Biochemist: The target is a DUF600 family protein from Xanthomonadaceae.

Target sequence: MDRNELIARLGQLLVADPAVSDGLWDGYALIARYGDGALARRLSGFRYHDGAAAEAATPRDPAIGETFDALRTATLVPGKAPWDACVLRIRRDTGKIKVDFEYDEPEQWDITPDTLATVAERARPT

Starting minibinder sequence: QFGLEYLTEDEEMALEGYTPEEIRAIKRARRRARRRAAARMSPAATRRLARQYQRDHPDFRPR

Here is the predicted structure of the unmutated complex.
């Protein structure tokens, strides 16, 4: 599948996932963070509604992670390192999906007890 | 070919006619607004978010 088809598939899987649909939302964000090794992918999802504090809503369907892996492969440039973080944002009112690939500072998307609130606000769709 | 629908924020704003200077200003304003919103999050809301996140990521240790 090409890049655009993979992004569209992610959108369909996400809006159908119970973690997203289980509550009210007008925006959703998913951070895909990659590191070294086979167990290095972490997905962090956040649901937003009416300007309120973000809620954690990480998707459960394993097809979402698999589709992100395919996206990372499909966006490889030969001889160049892949991106190590992707922020996918969905606006409910428009149905638009926006993706941002992070090559230079993927660590800004790392979540710790000290960074969680700031990262969730940085991810908020606008 | 890549569709324009999946451009970065910068590329999208450039196609809408914003100059590079306008794009930088908009992005700075958005970052300031997000930082202010995060700084105003109540301790209770922060703890609730951390508990929700730990539910999804058991290796996370909230404070």
């Amino acid at each position: 599948m090409d890049r655009n088809e993979l992004i569209a598939r992610l959108g369909q899987l996400l809006v159908a996932d119970p973690a997203v649909s289980d509550g009210l939302w007008d925006g959703y964000a998913l951070i895909a963070r990659y590191g070294d090794g086979a167990l290095a992918r972490r997905l962090s999802g956040f649901r937003y509604h009416d300007g309120a504090a973000a809620e954690a809503a990480t998707p459960r369907d394993p097809a979402i992670g698999e589709t992100f892996d395919a996206l990372r492969t499909a966006t490889l440039v030969p001889g160049k390192a892949p991106w190590d973080a992707c922020v996918l944002r969905i606006r409910r009112d428009t149905g638009k999906i926006k993706v941002d690939f992070e090559y230079d500072e993927p660590e800004q998307w790392d979540i710790t007890p000290d960074t969680l609130a700031t990262v969730a606000e940085r991810a908020r769709p606008t | 070919q890549f569709g324009l629908e999946y451009l970065t924020e910068d590329e999208e704003m450039a196609l809408e006619g914003y100059t590079p200077e306008e794009i930088r200003a908009i992005k700075r304003a958005r970052r300031r607004a997000r930082r202010r919103a995060a700084a105003r999050m109540s301790p209770a809301a922060t703890r609730r978010l951390a508990r929700q996140y730990q539910r999804d990521h058991p290796d996370f240790r909230p404070r």

Structural biologist: All the structures and outcomes here are computed predictions, untested by experiment.

Biochemist: Is the binder mutant Q52M an improvement over the starting template?

Structural biologist: No, it's predicted to be on par, so the template stays. In helix 3, binder Gln52 lies against target Glu55 and Ala56 and hydrogen-bonds to the Ala56 backbone. Methionine keeps both neighbours without that bond, suggesting the bond is dispensable.

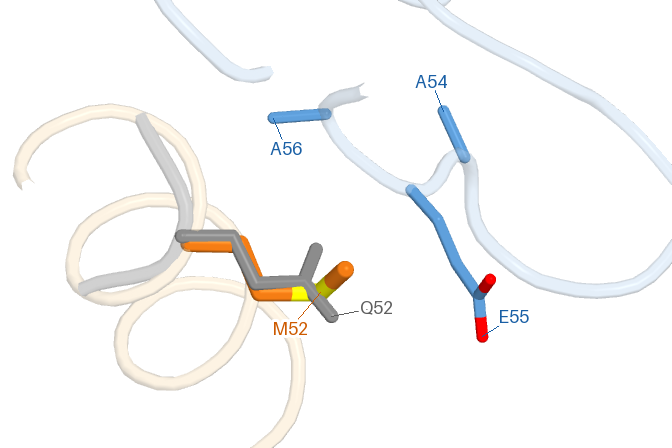
Q52M beside target Ala54, Glu55 and Ala56, with the old side chain gray, the new one orange and target residues blue. The close-ups each come from a single predicted structure, whose polar contacts are dashed; only those that persist from model to model count as bonds in the text.

Biochemist: Is Y53I predicted to bind more strongly?

Structural biologist: No, more weakly. Binder Tyr53, in helix 3, hydrogen-bonds to target Ser44 and nestles among Phe46, Ala56, Ile111 and Leu116. The isoleucine mutant can't be placed reliably, but a shorter side chain without a hydroxyl probably cannot do both jobs.

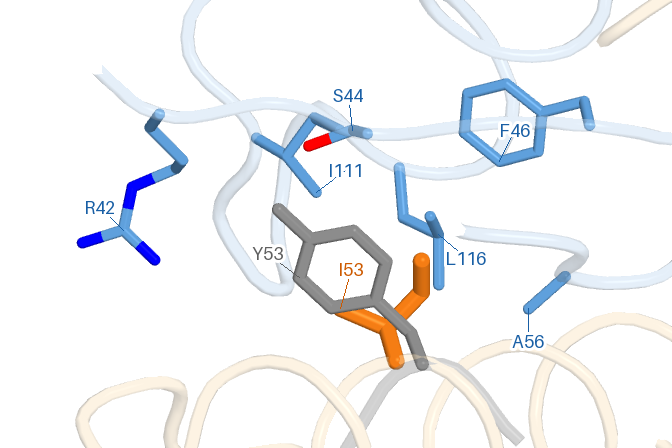
Y53I among target Ser44, Phe46, Ala56, Ile111 and Leu116.

Biochemist: Does Y6G weaken or strengthen the binder's grip?

Structural biologist: It strengthens the predicted grip and becomes the template. Tyr6, in the binder's N-terminal loop, rests against target Asn4 and Ile7, whereas glycine only grazes Arg3. Those contacts don't explain the gain, though glycine may let the loop settle differently.

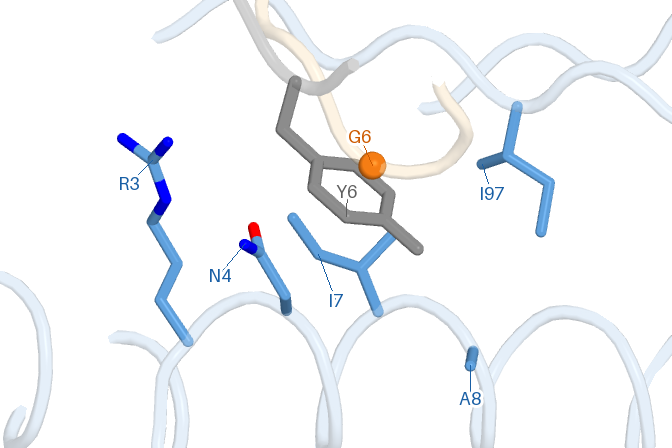
Y6G near target Arg3, Asn4 and Ile7.

Biochemist: Does L7F/T46R improve on that template?

Structural biologist: Yes, it's a predicted improvement, and both substitutions carry forward. In the binder's loop, Leu7 has no lasting contact, while Phe7 forms backbone hydrogen bonds with target strand residues Ile97 and Val99. In helix 3, binder Arg46 leans on target Ala117, which threonine only brushes. Either substitution could be responsible.

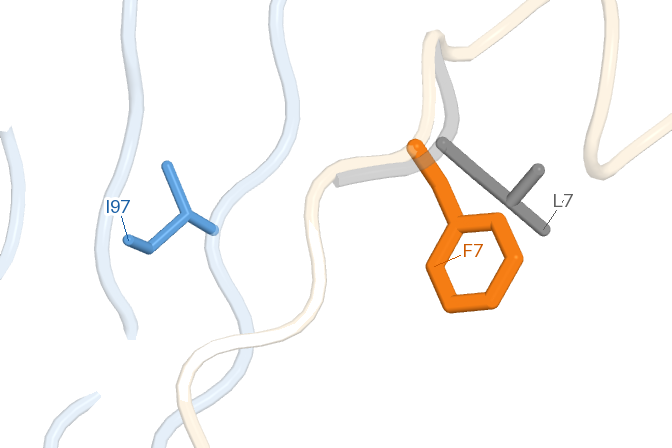
L7F beside target Ile97.

Biochemist: Is R34A expected to bind more strongly?

Structural biologist: Yes, far more strongly in the model, making it the template. Binder Arg34, in helix 2, contacts target Glu121 and Arg122 but sits near the positive Arg89. Alanine keeps both contacts, though not a hydrogen bond to the Arg122 backbone. Relief of repulsion and crowding probably helps. The binder's loop also shifts, giving up contacts with target Ile97 as Phe2 meets target Ile90 and Gly3 bonds to target Gly95.

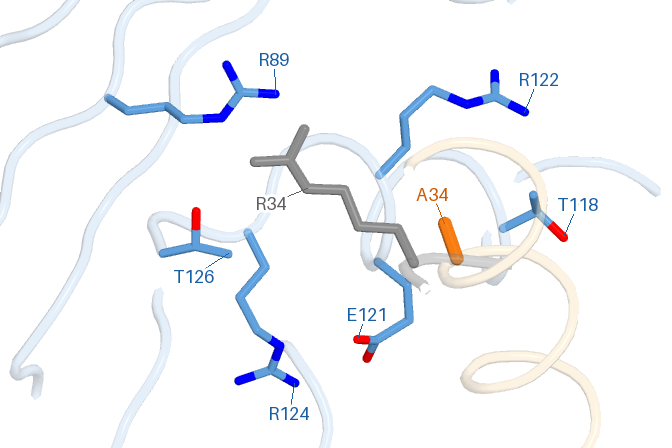
R34A with target Arg89, Glu121 and Arg122.

Biochemist: What does A38Q do to the grip?

Structural biologist: It's predicted to weaken it. Either residue at this helix 2 position touches target Ala117 and Thr118, but the mutant loses the backbone bond between binder Gly3 and target Gly95. Glutamine may be too large for such a close approach.

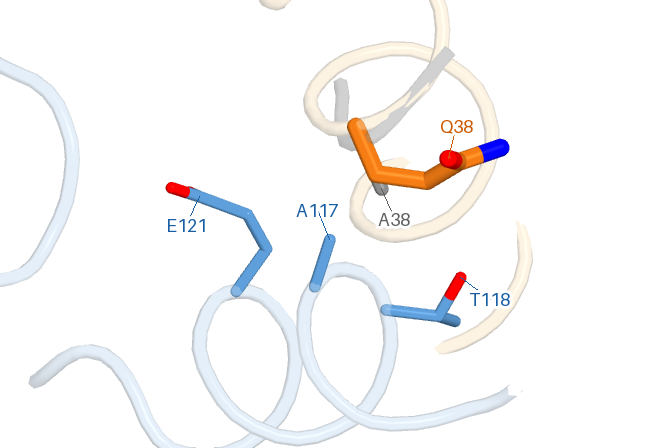
A38Q facing target Ala117, Thr118 and Glu121.

Biochemist: Is A34Y an improvement over the template?

Structural biologist: No, it's a large step backward in the predictions. Binder Tyr34 meets target Glu121 and Arg122, just as alanine does. Since tyrosine is uncharged and also fares badly, I infer that small size matters here, beyond avoiding positive charge.

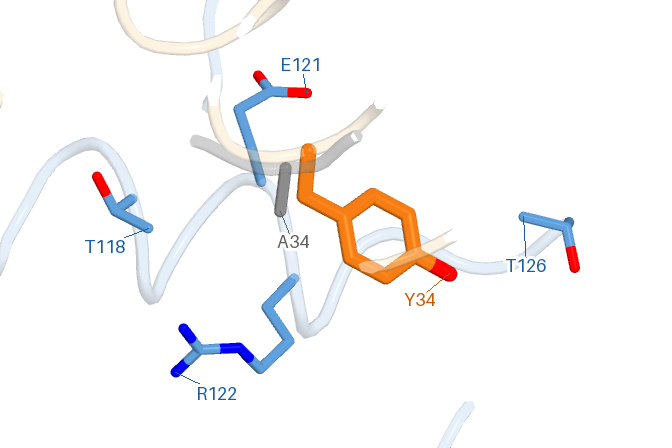
A34Y beside target Thr118, Glu121 and Arg122.

Biochemist: Is L49H predicted to bind more strongly?

Structural biologist: No, far more weakly. Binder Leu49, in helix 3, fits against target Phe46, Glu55, Ala56 and Leu116. Of these, histidine retains only Leu116, while adding a hydrogen bond to the target's Ala54 backbone. That polar bond seems a poor exchange for hydrophobic packing.

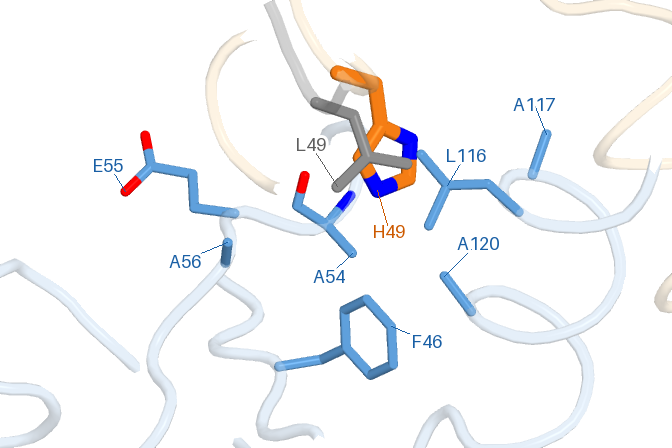
L49H among target Phe46, Ala54, Glu55, Ala56 and Leu116.

Biochemist: Does G6F loosen or tighten the grip?

Structural biologist: Neither, the computed grip is essentially unchanged, so glycine stays. Binder Phe6 keeps the backbone hydrogen bond to target Arg3 and adds contact with Asn4, Ile7 and Ala8. A ring is apparently tolerated in this template, so bulk alone can't explain the earlier tyrosine result.

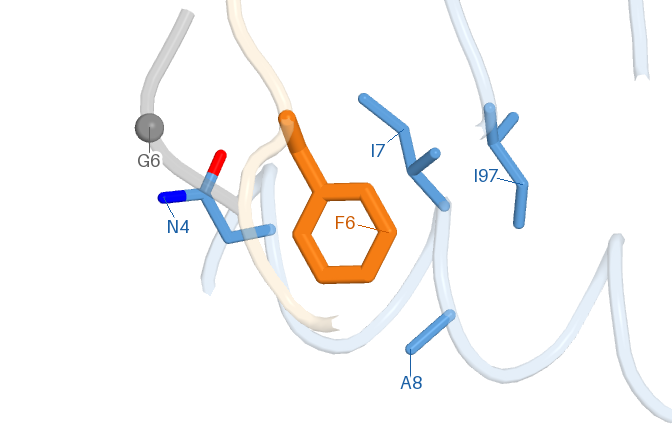
G6F near target Asn4, Ile7 and Ala8, with the old binder laid onto the new pose.

Biochemist: Is T8E an improvement?

Structural biologist: No, it's modelled as on par and isn't kept. Threonine and glutamate at this binder loop position both lie against target Val99 and Phe101, perhaps through their side-chain carbons. Nearby, binder Leu4 gains contacts while Phe2 and Gly3 lose some.

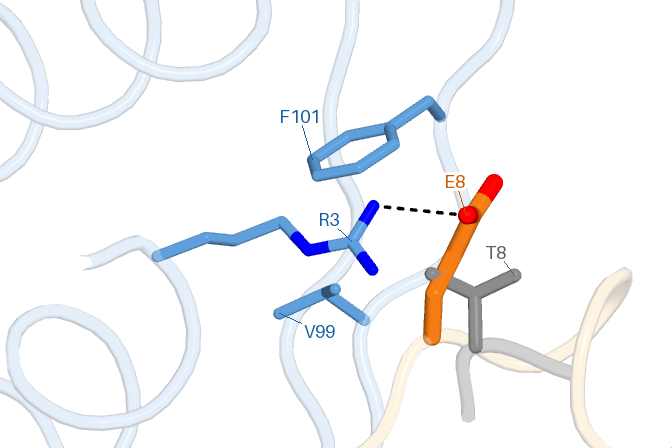
T8E with target Arg3, Val99 and Phe101.

Biochemist: Is L4F expected to bind more strongly?

Structural biologist: Yes, predicted binding is stronger, and it becomes the template. In the binder's loop, Leu4 reaches only target Ile7, whereas phenylalanine spans Asn4, Ile7, Ile97 and Val99. The ring plausibly fills a largely hydrophobic patch between the target's helix and strand. Binder Glu5 also gains a salt bridge to target Lys96.

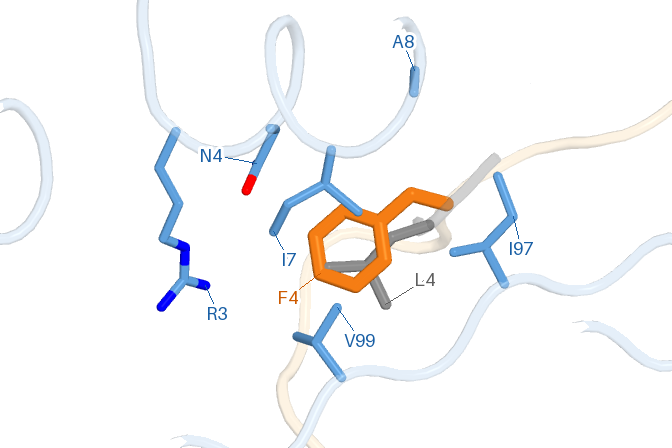
L4F among target Asn4, Ile7, Ile97 and Val99.

Biochemist: Does F4D/A38Y weaken or strengthen the grip?

Structural biologist: It greatly weakens the predicted grip. Binder Asp4 loses the ring's contacts, and Gly3 loses its backbone bonds to target Gly95 and Ile97. Binder Tyr38 still touches target Ala117 and Thr118. Charge at a hydrophobic patch and bulk in helix 2 could both hurt, but their effects can't be separated.

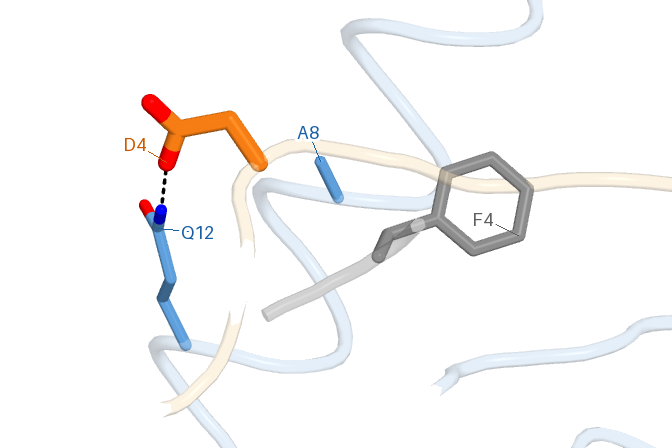
F4D with target Ala8 and Gln12, the old binder superimposed on the new pose.

Biochemist: Does F60L improve on the template?

Structural biologist: No, it's predicted to be level, so phenylalanine stays. Phe60, in the binder's C-terminal loop, covers target Thr112, Pro113 and Leu116. Leucine meets target Arg42 instead, and binder Arg63 loses its salt bridge to target Asp114. This tail seems to accept different arrangements.

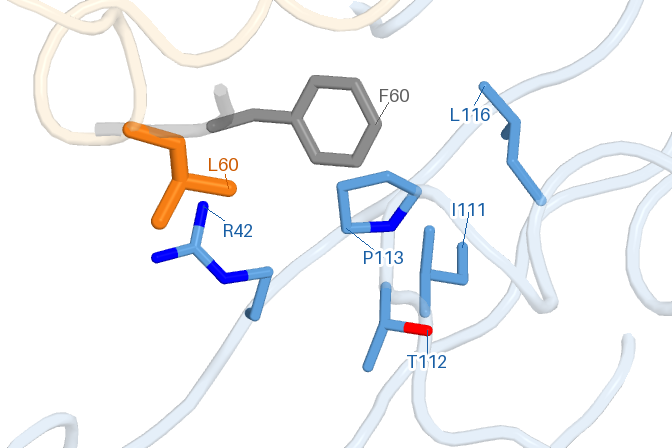
F60L near target Arg42, Thr112, Pro113 and Leu116.

Biochemist: Is R31Y predicted to bind more strongly?

Structural biologist: No, it appears comparable, and the template stands. Both residues at this helix 2 position rest against target Arg122. Binder Arg35 no longer sits near that like charge, but any relief brings no evident benefit.

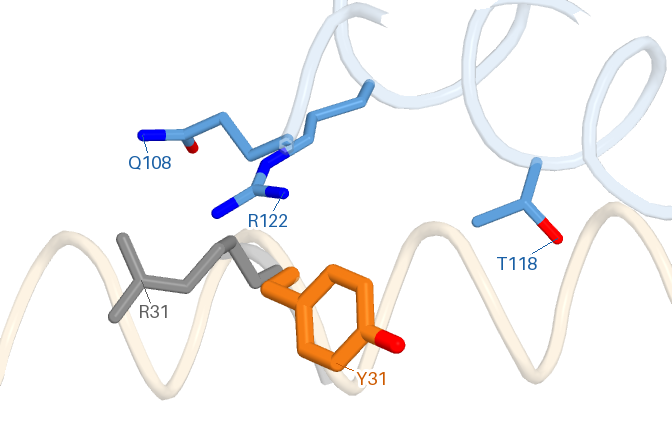
R31Y beside target Gln108, Thr118 and Arg122.

Biochemist: How does E11R/E12Q affect the grip?

Structural biologist: It weakens it in the model. In helix 1, binder Glu11 and Glu12 form salt bridges with target Arg3 and Lys98, respectively. Arg11 finds no stable partner, Gln12 merely touches Lys98, and binder Gly6 loses its bond to Arg3. Lost charge pairing is the likely cause, though neither substitution is isolated.

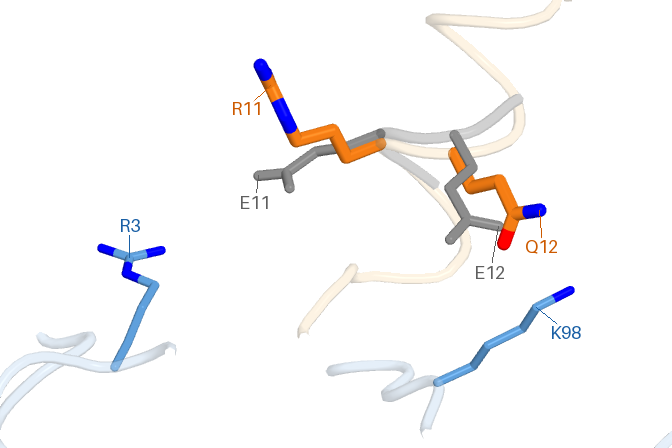
E11R/E12Q opposite target Arg3 and Lys98.

Biochemist: Is F4M/D56E an improvement over the template?

Structural biologist: No, it's a predicted step backward. Of the ring's partners, binder Met4 retains only target Ile7. In helix 3, binder Glu56 preserves aspartate's hydrogen bonds to target Thr58, adds one to the Ala57 backbone and touches Ala56. I suspect the lost packing at position 4, but glutamate could contribute too.

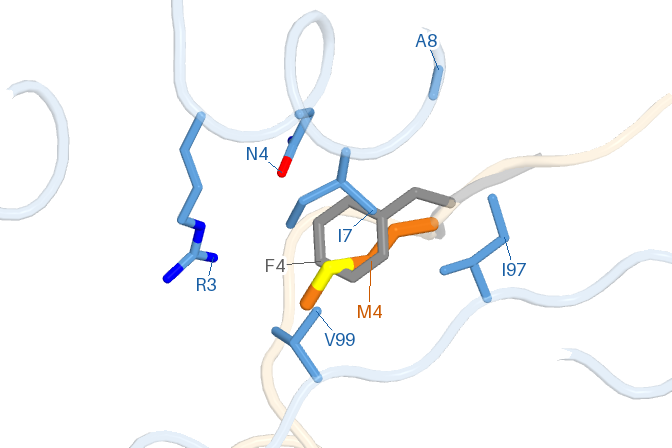
F4M among target Asn4, Ile7, Ile97 and Val99.

Biochemist: Is G3E/E9I expected to bind more strongly?

Structural biologist: No, predicted binding is comparable, so neither is kept. Binder Glu3 preserves the loop's backbone bonds to target Gly95 and Ile97. In helix 1, binder Ile9 keeps the backbone bond to target Val99, shedding both a salt bridge with Arg89 and a like-charge approach to Asp100. Those changes may cancel.

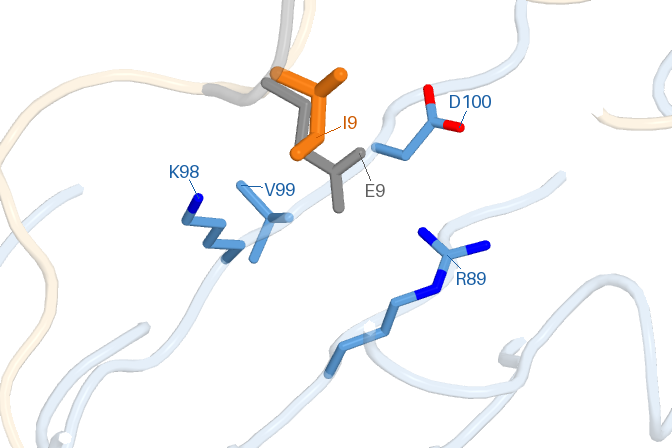
E9I with target Arg89, Lys98, Val99 and Asp100.

Biochemist: Which design ranks highest overall?

Structural biologist: The one carrying L4F/Y6G/L7F/R34A/T46R, which is predicted to bind far better than the start and has a confidently modelled interface.

Its sequence: QFGFEGFTEDEEMALEGYTPEEIRAIKRARRRAARRAAARMSPAARRRLARQYQRDHPDFRPR

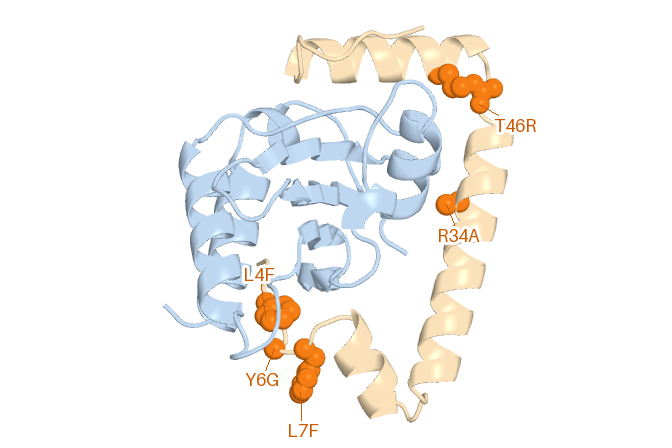
The whole final complex, with the target pale blue, the binder pale orange and side chains that differ from the start as orange spheres.

Biochemist: What does this target want from a binder?

Structural biologist: The predictions favor an N-terminal segment whose backbone pairs with target Gly95, Ile97 and Val99, with an aromatic residue at binder position 4 covering target Ile7, Ile97 and Val99. They also favor keeping the acidic pair at binder positions 11 and 12, opposite target Arg3 and Lys98.

In helix 2, alanine is preferred at positions 34 and 38, probably because it lets the binder lie close to the target's helix. Helix 3 does best with hydrophobic Leu49 and aromatic Tyr53 against target Phe46 and Leu116, the tyrosine also bonding to target Ser44.

The models argue against larger residues at 34 or 38, positive charge beside target Arg89, a polar replacement for Leu49 and losing the ring at 4 or 53. Binder positions 3, 8, 9, 31, 52 and 60 tolerate the substitutions tried, and extra contacts alone don't guarantee stronger predicted binding.